The target is a DUF4097 domain-containing protein from Streptomycetaceae.

Target sequence: MPTRTLTAQQSGPVRIDAQLLGAGGVVTVRTDRTRKEAEITIRTADETGDSADAVRDADLRWDSHGVLVAHVQGKGGSGGGGTFIAGNNYGVVQNVQNNYGSMVMVSGGDLNLGGDGFTFQGAGTANVIQGAAPIEIIAVVPEGSSVTARTQSADIIADGTFTAVSASTQSGDVRAPGQTERFAAGTQSGDIDAENSPNISVKTQSGDVRLGRTDIVEAKTMSGDITIRDFGGTARLNTMSGDVRVHATAGGDITAKTMSGDVTVSATEQAINDDLDVRANSMSGSVRLPQRRQPGTGPRRRRG

Starting binder: GYRLKLIAKNRMLLFIVSEKGSELFVDFYLDGDKLKQNFPYRAPEFDKEDFDKIFDTAWEAIEAGYYELRRLQQ

All structures and outcomes here are computed rather than measured, so real binding may differ.

With the starting binder as the reference, does L24N+Y66L send predicted binding up, down, or leave it flat? Down, so the reference stays. The binder's strand residue L24 rests against the target's M222, a contact the polar asparagine does not keep. On the helix, leucine at 66 still reaches the target's M283 but loses tyrosine's contact with S284. The pose shifts, and either substitution could be responsible.

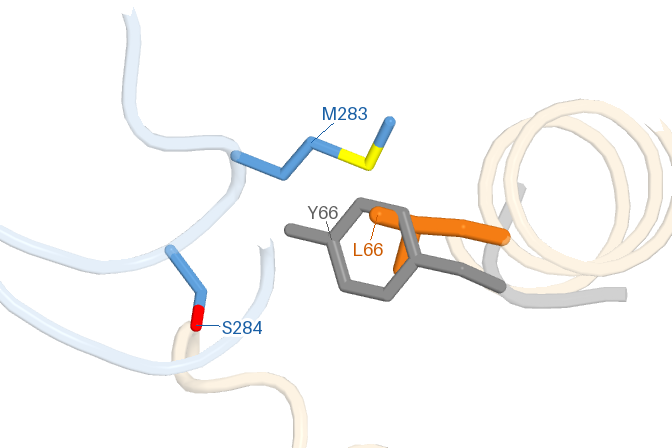
Y66L beside the target's M283 and S284, with the old side chain gray, the new one orange and target residues blue. Only one of the repeated predictions is pictured each time, with dashes for its possible hydrogen bonds; the text counts only contacts that most of the models share.

What is the net effect on predicted binding when the reference takes V17R+P40D? A gain, and this variant becomes the reference. In the binder's fourth strand, P40 lies against the target's M105, whereas D40, in a shifted pose, packs against the target's F84 and hydrogen-bonds to its backbone. That bond may help, as may removing a proline from a strand. Neither residue at 17 makes steady target contact, though an indirect contribution is possible.

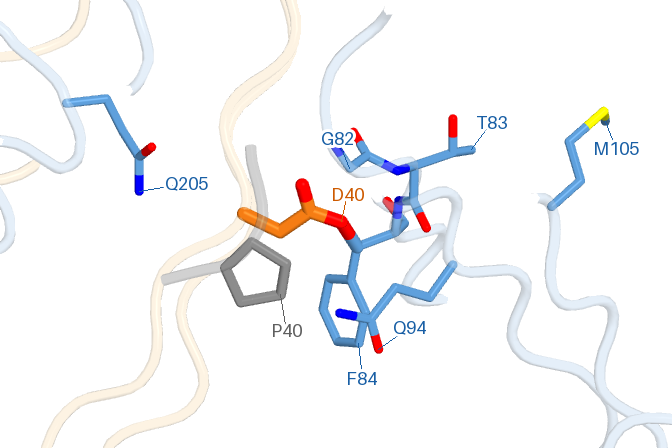
P40D with the target's F84, M105 and nearby residues.

Should K48D+F55P go into an affinity-maturation round? No; predicted binding falls sharply, and no reliable pose emerges. In the reference helix, K48 lies against the target's K203, while F55 covers its K220, T221, M222, N238 and M240. Proline removes that broad ring and tends to break helices, making it the likelier cause, although the two substitutions are not tested apart.

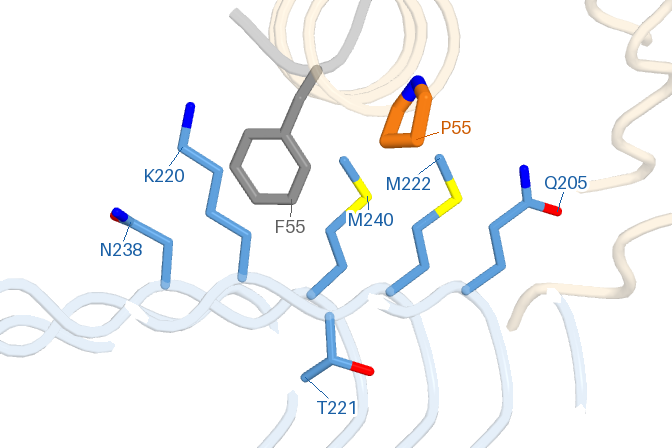
F55P with the target's K220, T221, M222, N238 and M240.

Is K5Q+R11Q+Q37W+W59S expected to harm or help the complex? It is predicted to be very harmful, leaving the binder's placement uncertain. The binder's W59 spans the target's N238, M240, K257, T258 and M259, far more than serine could cover. Tryptophan at 37 also adds bulk where glutamine hydrogen-bonds to the target's S260 and M240 backbone. Binder positions 5 and 11 have no steady target contact to lose.

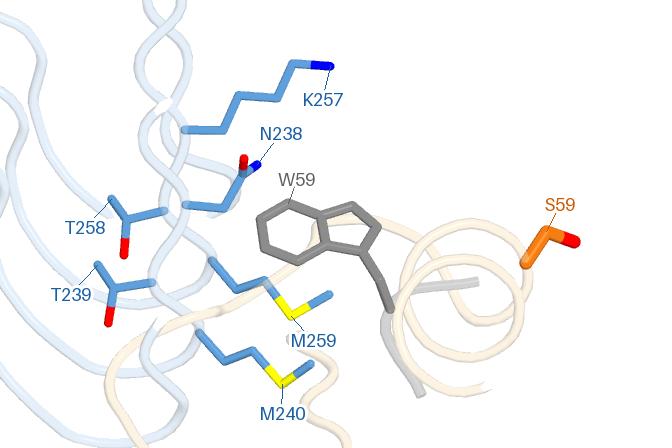
W59S laid onto the earlier design's pose, with the target's N238, M240, K257, T258 and M259.

Does the R11G+D56N variant lose predicted affinity? No, it is about the same, and the reference is kept. Binder position 11 has no steady target contact either way. On the helix, N56 only grazes the target's K220, with which D56 forms a salt bridge, suggesting that this bridge is dispensable. The shifted pose also ends a close approach of like charges, the binder's D52 and the target's E218, which may compensate.

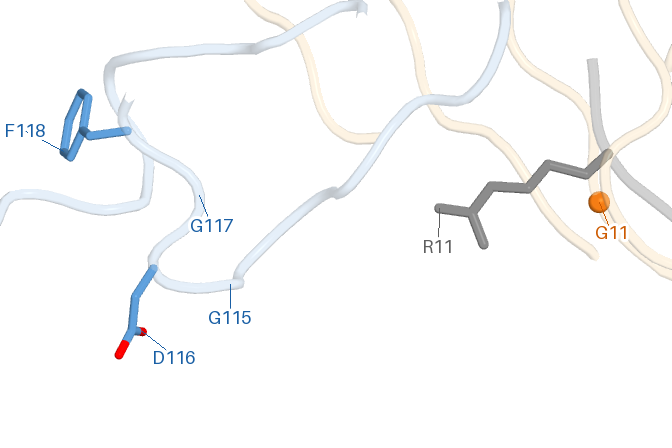
R11G near the target's G115, D116, G117 and F118.

Is Y29R+L35H+D40S+F51V worth making? Probably not; a large fall in binding is predicted, with a different pose. The binder's F51 sits against the target's K203, T204 and M222, but the smaller valine only brushes Q188. Serine at 40 gives up the hydrogen bond to the target's F84. H35 makes backbone hydrogen bonds to the target's S241 and S260 in place of L35's bond to S284, and R29 newly skims its N89. The lost ring and the lost bond to F84 are both plausible causes.

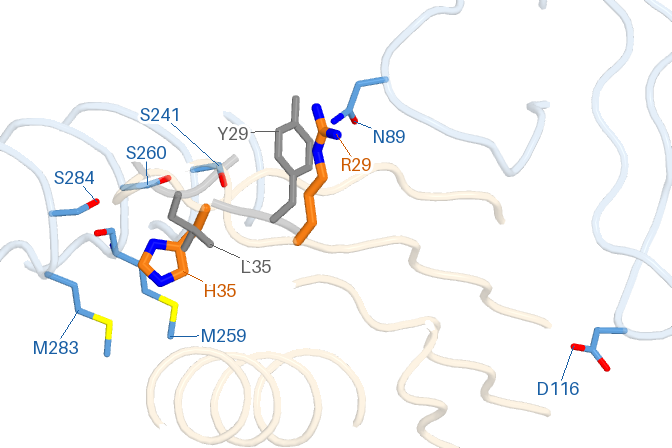
L35H and Y29R with the target's N89, S241, M259, S260 and S284.

Up, down, or flat: where does L24P+D52M take predicted binding? Far down, and the binder sits differently. Its helix residue D52 forms salt bridges with the target's K203 and K220. Methionine touches the target's G186 and K203 but has no charge to pair with lysine. Proline at 24 loses the contact with the target's M222 and may distort the binder's strand, so the loss cannot be assigned to charge alone.

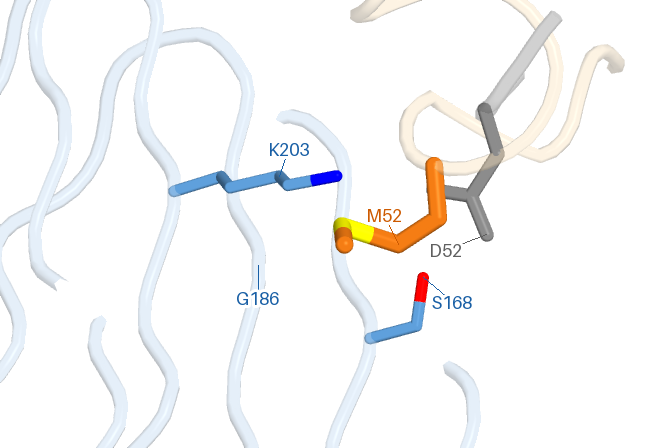
D52M, with the old binder laid onto the new pose, beside the target's S168, G186 and K203.

What net change in binding is predicted for Q37D+F39A? A large loss. Both positions lie in the binder's fourth strand. F39 packs against the target's M222, S223 and M240, whereas alanine offers only a backbone hydrogen bond to Q205. The shorter, charged D37 loses glutamine's hydrogen bonds and its packing on the target's M240 and M259. Together, the substitutions probably leave these greasy methionines poorly covered.

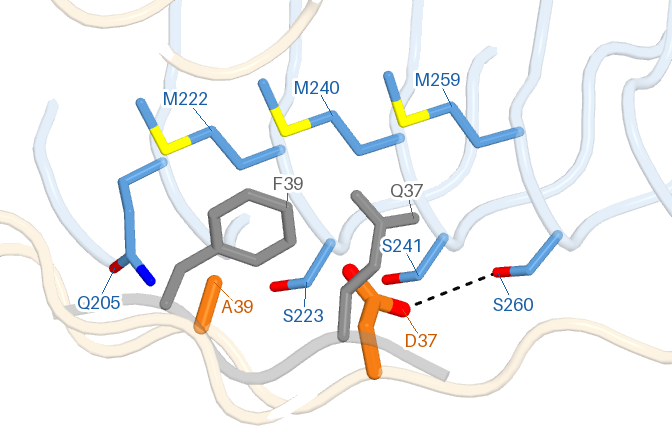
F39A and Q37D with the target's Q205, M222, S223, M240, M259 and S260.

Does D33E+A58W belong in an affinity-maturation round? No; it is predicted to weaken binding greatly. The binder's A58 scarcely reaches the target's M240, and tryptophan there packs on both M222 and M240. But the pose shifts, separating the binder's L24 from M222 and L35 from S260, and breaking Q37's hydrogen bond to the M240 backbone. The large ring seems to crowd out existing contacts. Either acid at binder loop position 33 only grazes the target's S284.

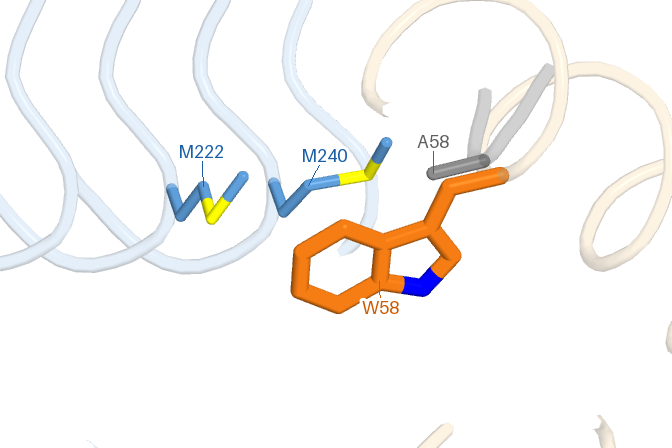
A58W beside the target's M222 and M240.

Is K36F+K48F harmful or helpful to the modelled complex? Helpful, and the variant becomes the reference. The binder's K48 packs only on the target's K203, lysine against lysine. In a shifted pose, F48 keeps that contact and spreads over the target's A184, A185 and G186, whose small size suits a flat ring. This likely explains the gain, though K36F, with no steady target contact before or after, is not tested separately.

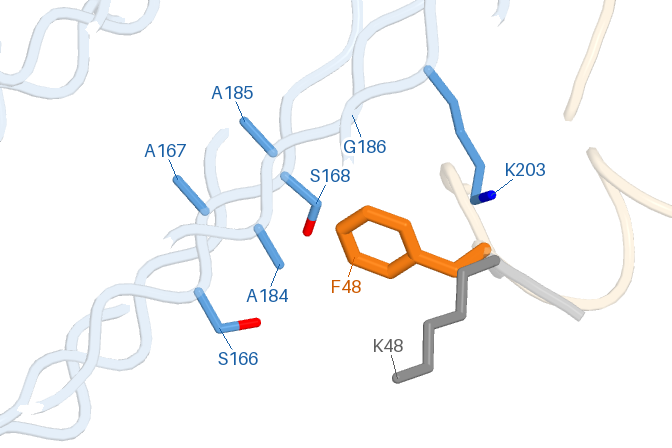
K48F with the target's A184, A185, G186 and K203.

Does F25N+Q37L+A64S+Y67K cost predicted affinity? No, predicted affinity rises, and this becomes the reference. The binder's L37 keeps only the packing on the target's M259, giving up glutamine's hydrogen bonds. N25 loses phenylalanine's contact with the target's F120, and helix positions 64 and 67 make no steady target contact. The pose shifts. Leucine may suit its methionine neighbor, but the contacts, mostly losses, do not explain the gain.

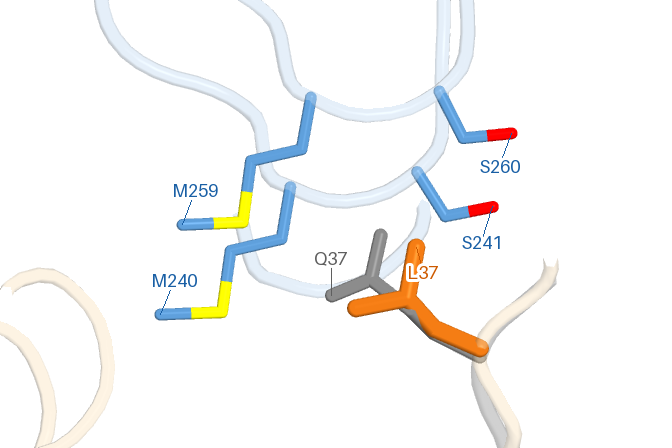
Q37L with the target's M240, S241, M259 and S260.

Would A43V+I54V+F55Y+I62A be worth adding? Probably not; binding is predicted to fall. The binder's Y55 keeps phenylalanine's contacts and adds hydrogen bonds to the target's T221 and N238 backbone. In the binder's loop, V43 packs on the target's Q188 and moves its backbone hydrogen bond from Q188 to Q170. V54 still grazes the target's M222, and A62 still meets its M259. Smaller side chains or a buried hydroxyl may carry a cost, but the contacts give no clear cause.

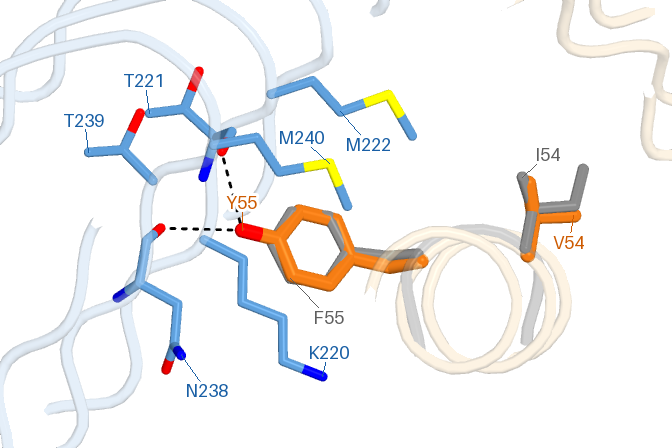
F55Y and I54V with the target's K220, T221, M222, N238 and M240.

Is predicted binding up, down, or flat with F46M+D52W? Down, by a wide margin. The binder's loop residue F46 lies over the target's G186, T187 and Q188, with a backbone hydrogen bond to R150. As the pose shifts, methionine keeps only Q188 of these and meets G81 and Q170. W52 packs against the target's K203 and K220 without forming salt bridges. As with D52M, losing the acid may matter, but again a second substitution clouds the reading.

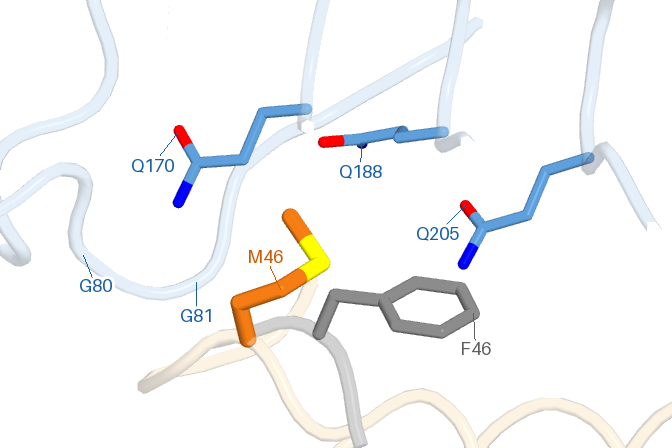
F46M, with the old binder laid onto the new pose, near the target's G81, Q170 and Q188.

What is the predicted net effect of D33E+L37I+Y41D+F51K? A large loss of binding, so the reference stands. Lysine at binder position 51 abandons the target's K203, T204 and M222, touching only Q188 and Q205, perhaps repelled by K203. D41 keeps tyrosine's contact with the target's Q205 but loses Q188. I37 adds a contact with the target's M240, and E33 still just brushes its S284. Removing two aromatic rings is the likeliest explanation.

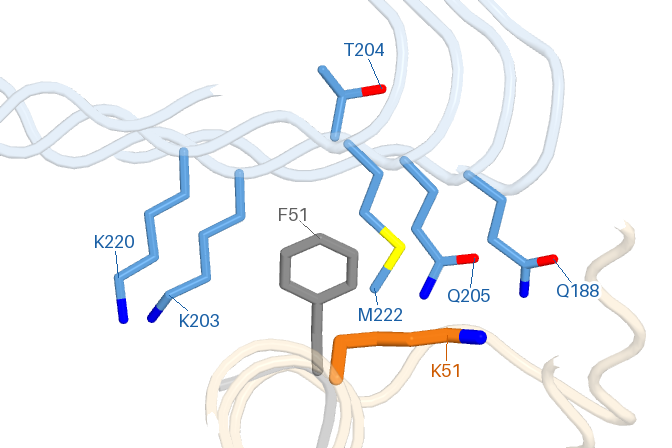
F51K with the target's Q188, K203, T204, Q205 and M222.

The best design carries V17R+P40D, K36F+K48F and F25N+Q37L+A64S+Y67K. It is predicted to bind far better than the starting binder, with a confidently modelled interface.

Final binder: GYRLKLIAKNRMLLFIRSEKGSELNVDFYLDGDKLFLNFDYRAPEFDFEDFDKIFDTAWEAIESGYKELRRLQQ

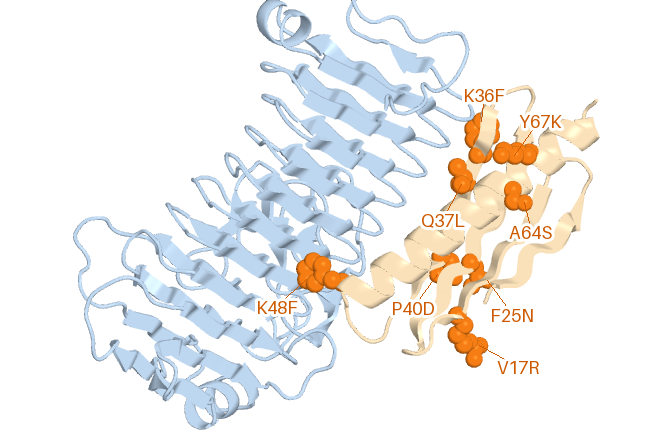
The final complex, target pale blue and binder pale orange, with side chains that differ from the start as orange spheres.

For this target, the predictions favor a binder that lays large nonpolar side chains across its strands and methionine-bearing loops. Aromatic rings at binder positions 46 and 48 cover the target's flat stretch around G186. The binder's F51, F55 and W59 follow along the helix, reaching from the target's K203 through M222 and M240 to M259, and Y66 meets M283. From the binder's strands, L24, L35, L37 and F39 add cover for the methionines, while Y41 rests on the target's Q188 and Q205. An acid at binder position 52 appears useful for pairing with the target's K203 and K220, whereas the one at 56 seems optional.

The predictions argue against proline at binder positions 24 and 55, bulk at 58, and small or charged replacements for the interface rings, although each of these is seen only alongside other substitutions. Added hydrogen bonds do not guarantee a predicted gain, and keeping the nonpolar cover intact appears to matter more.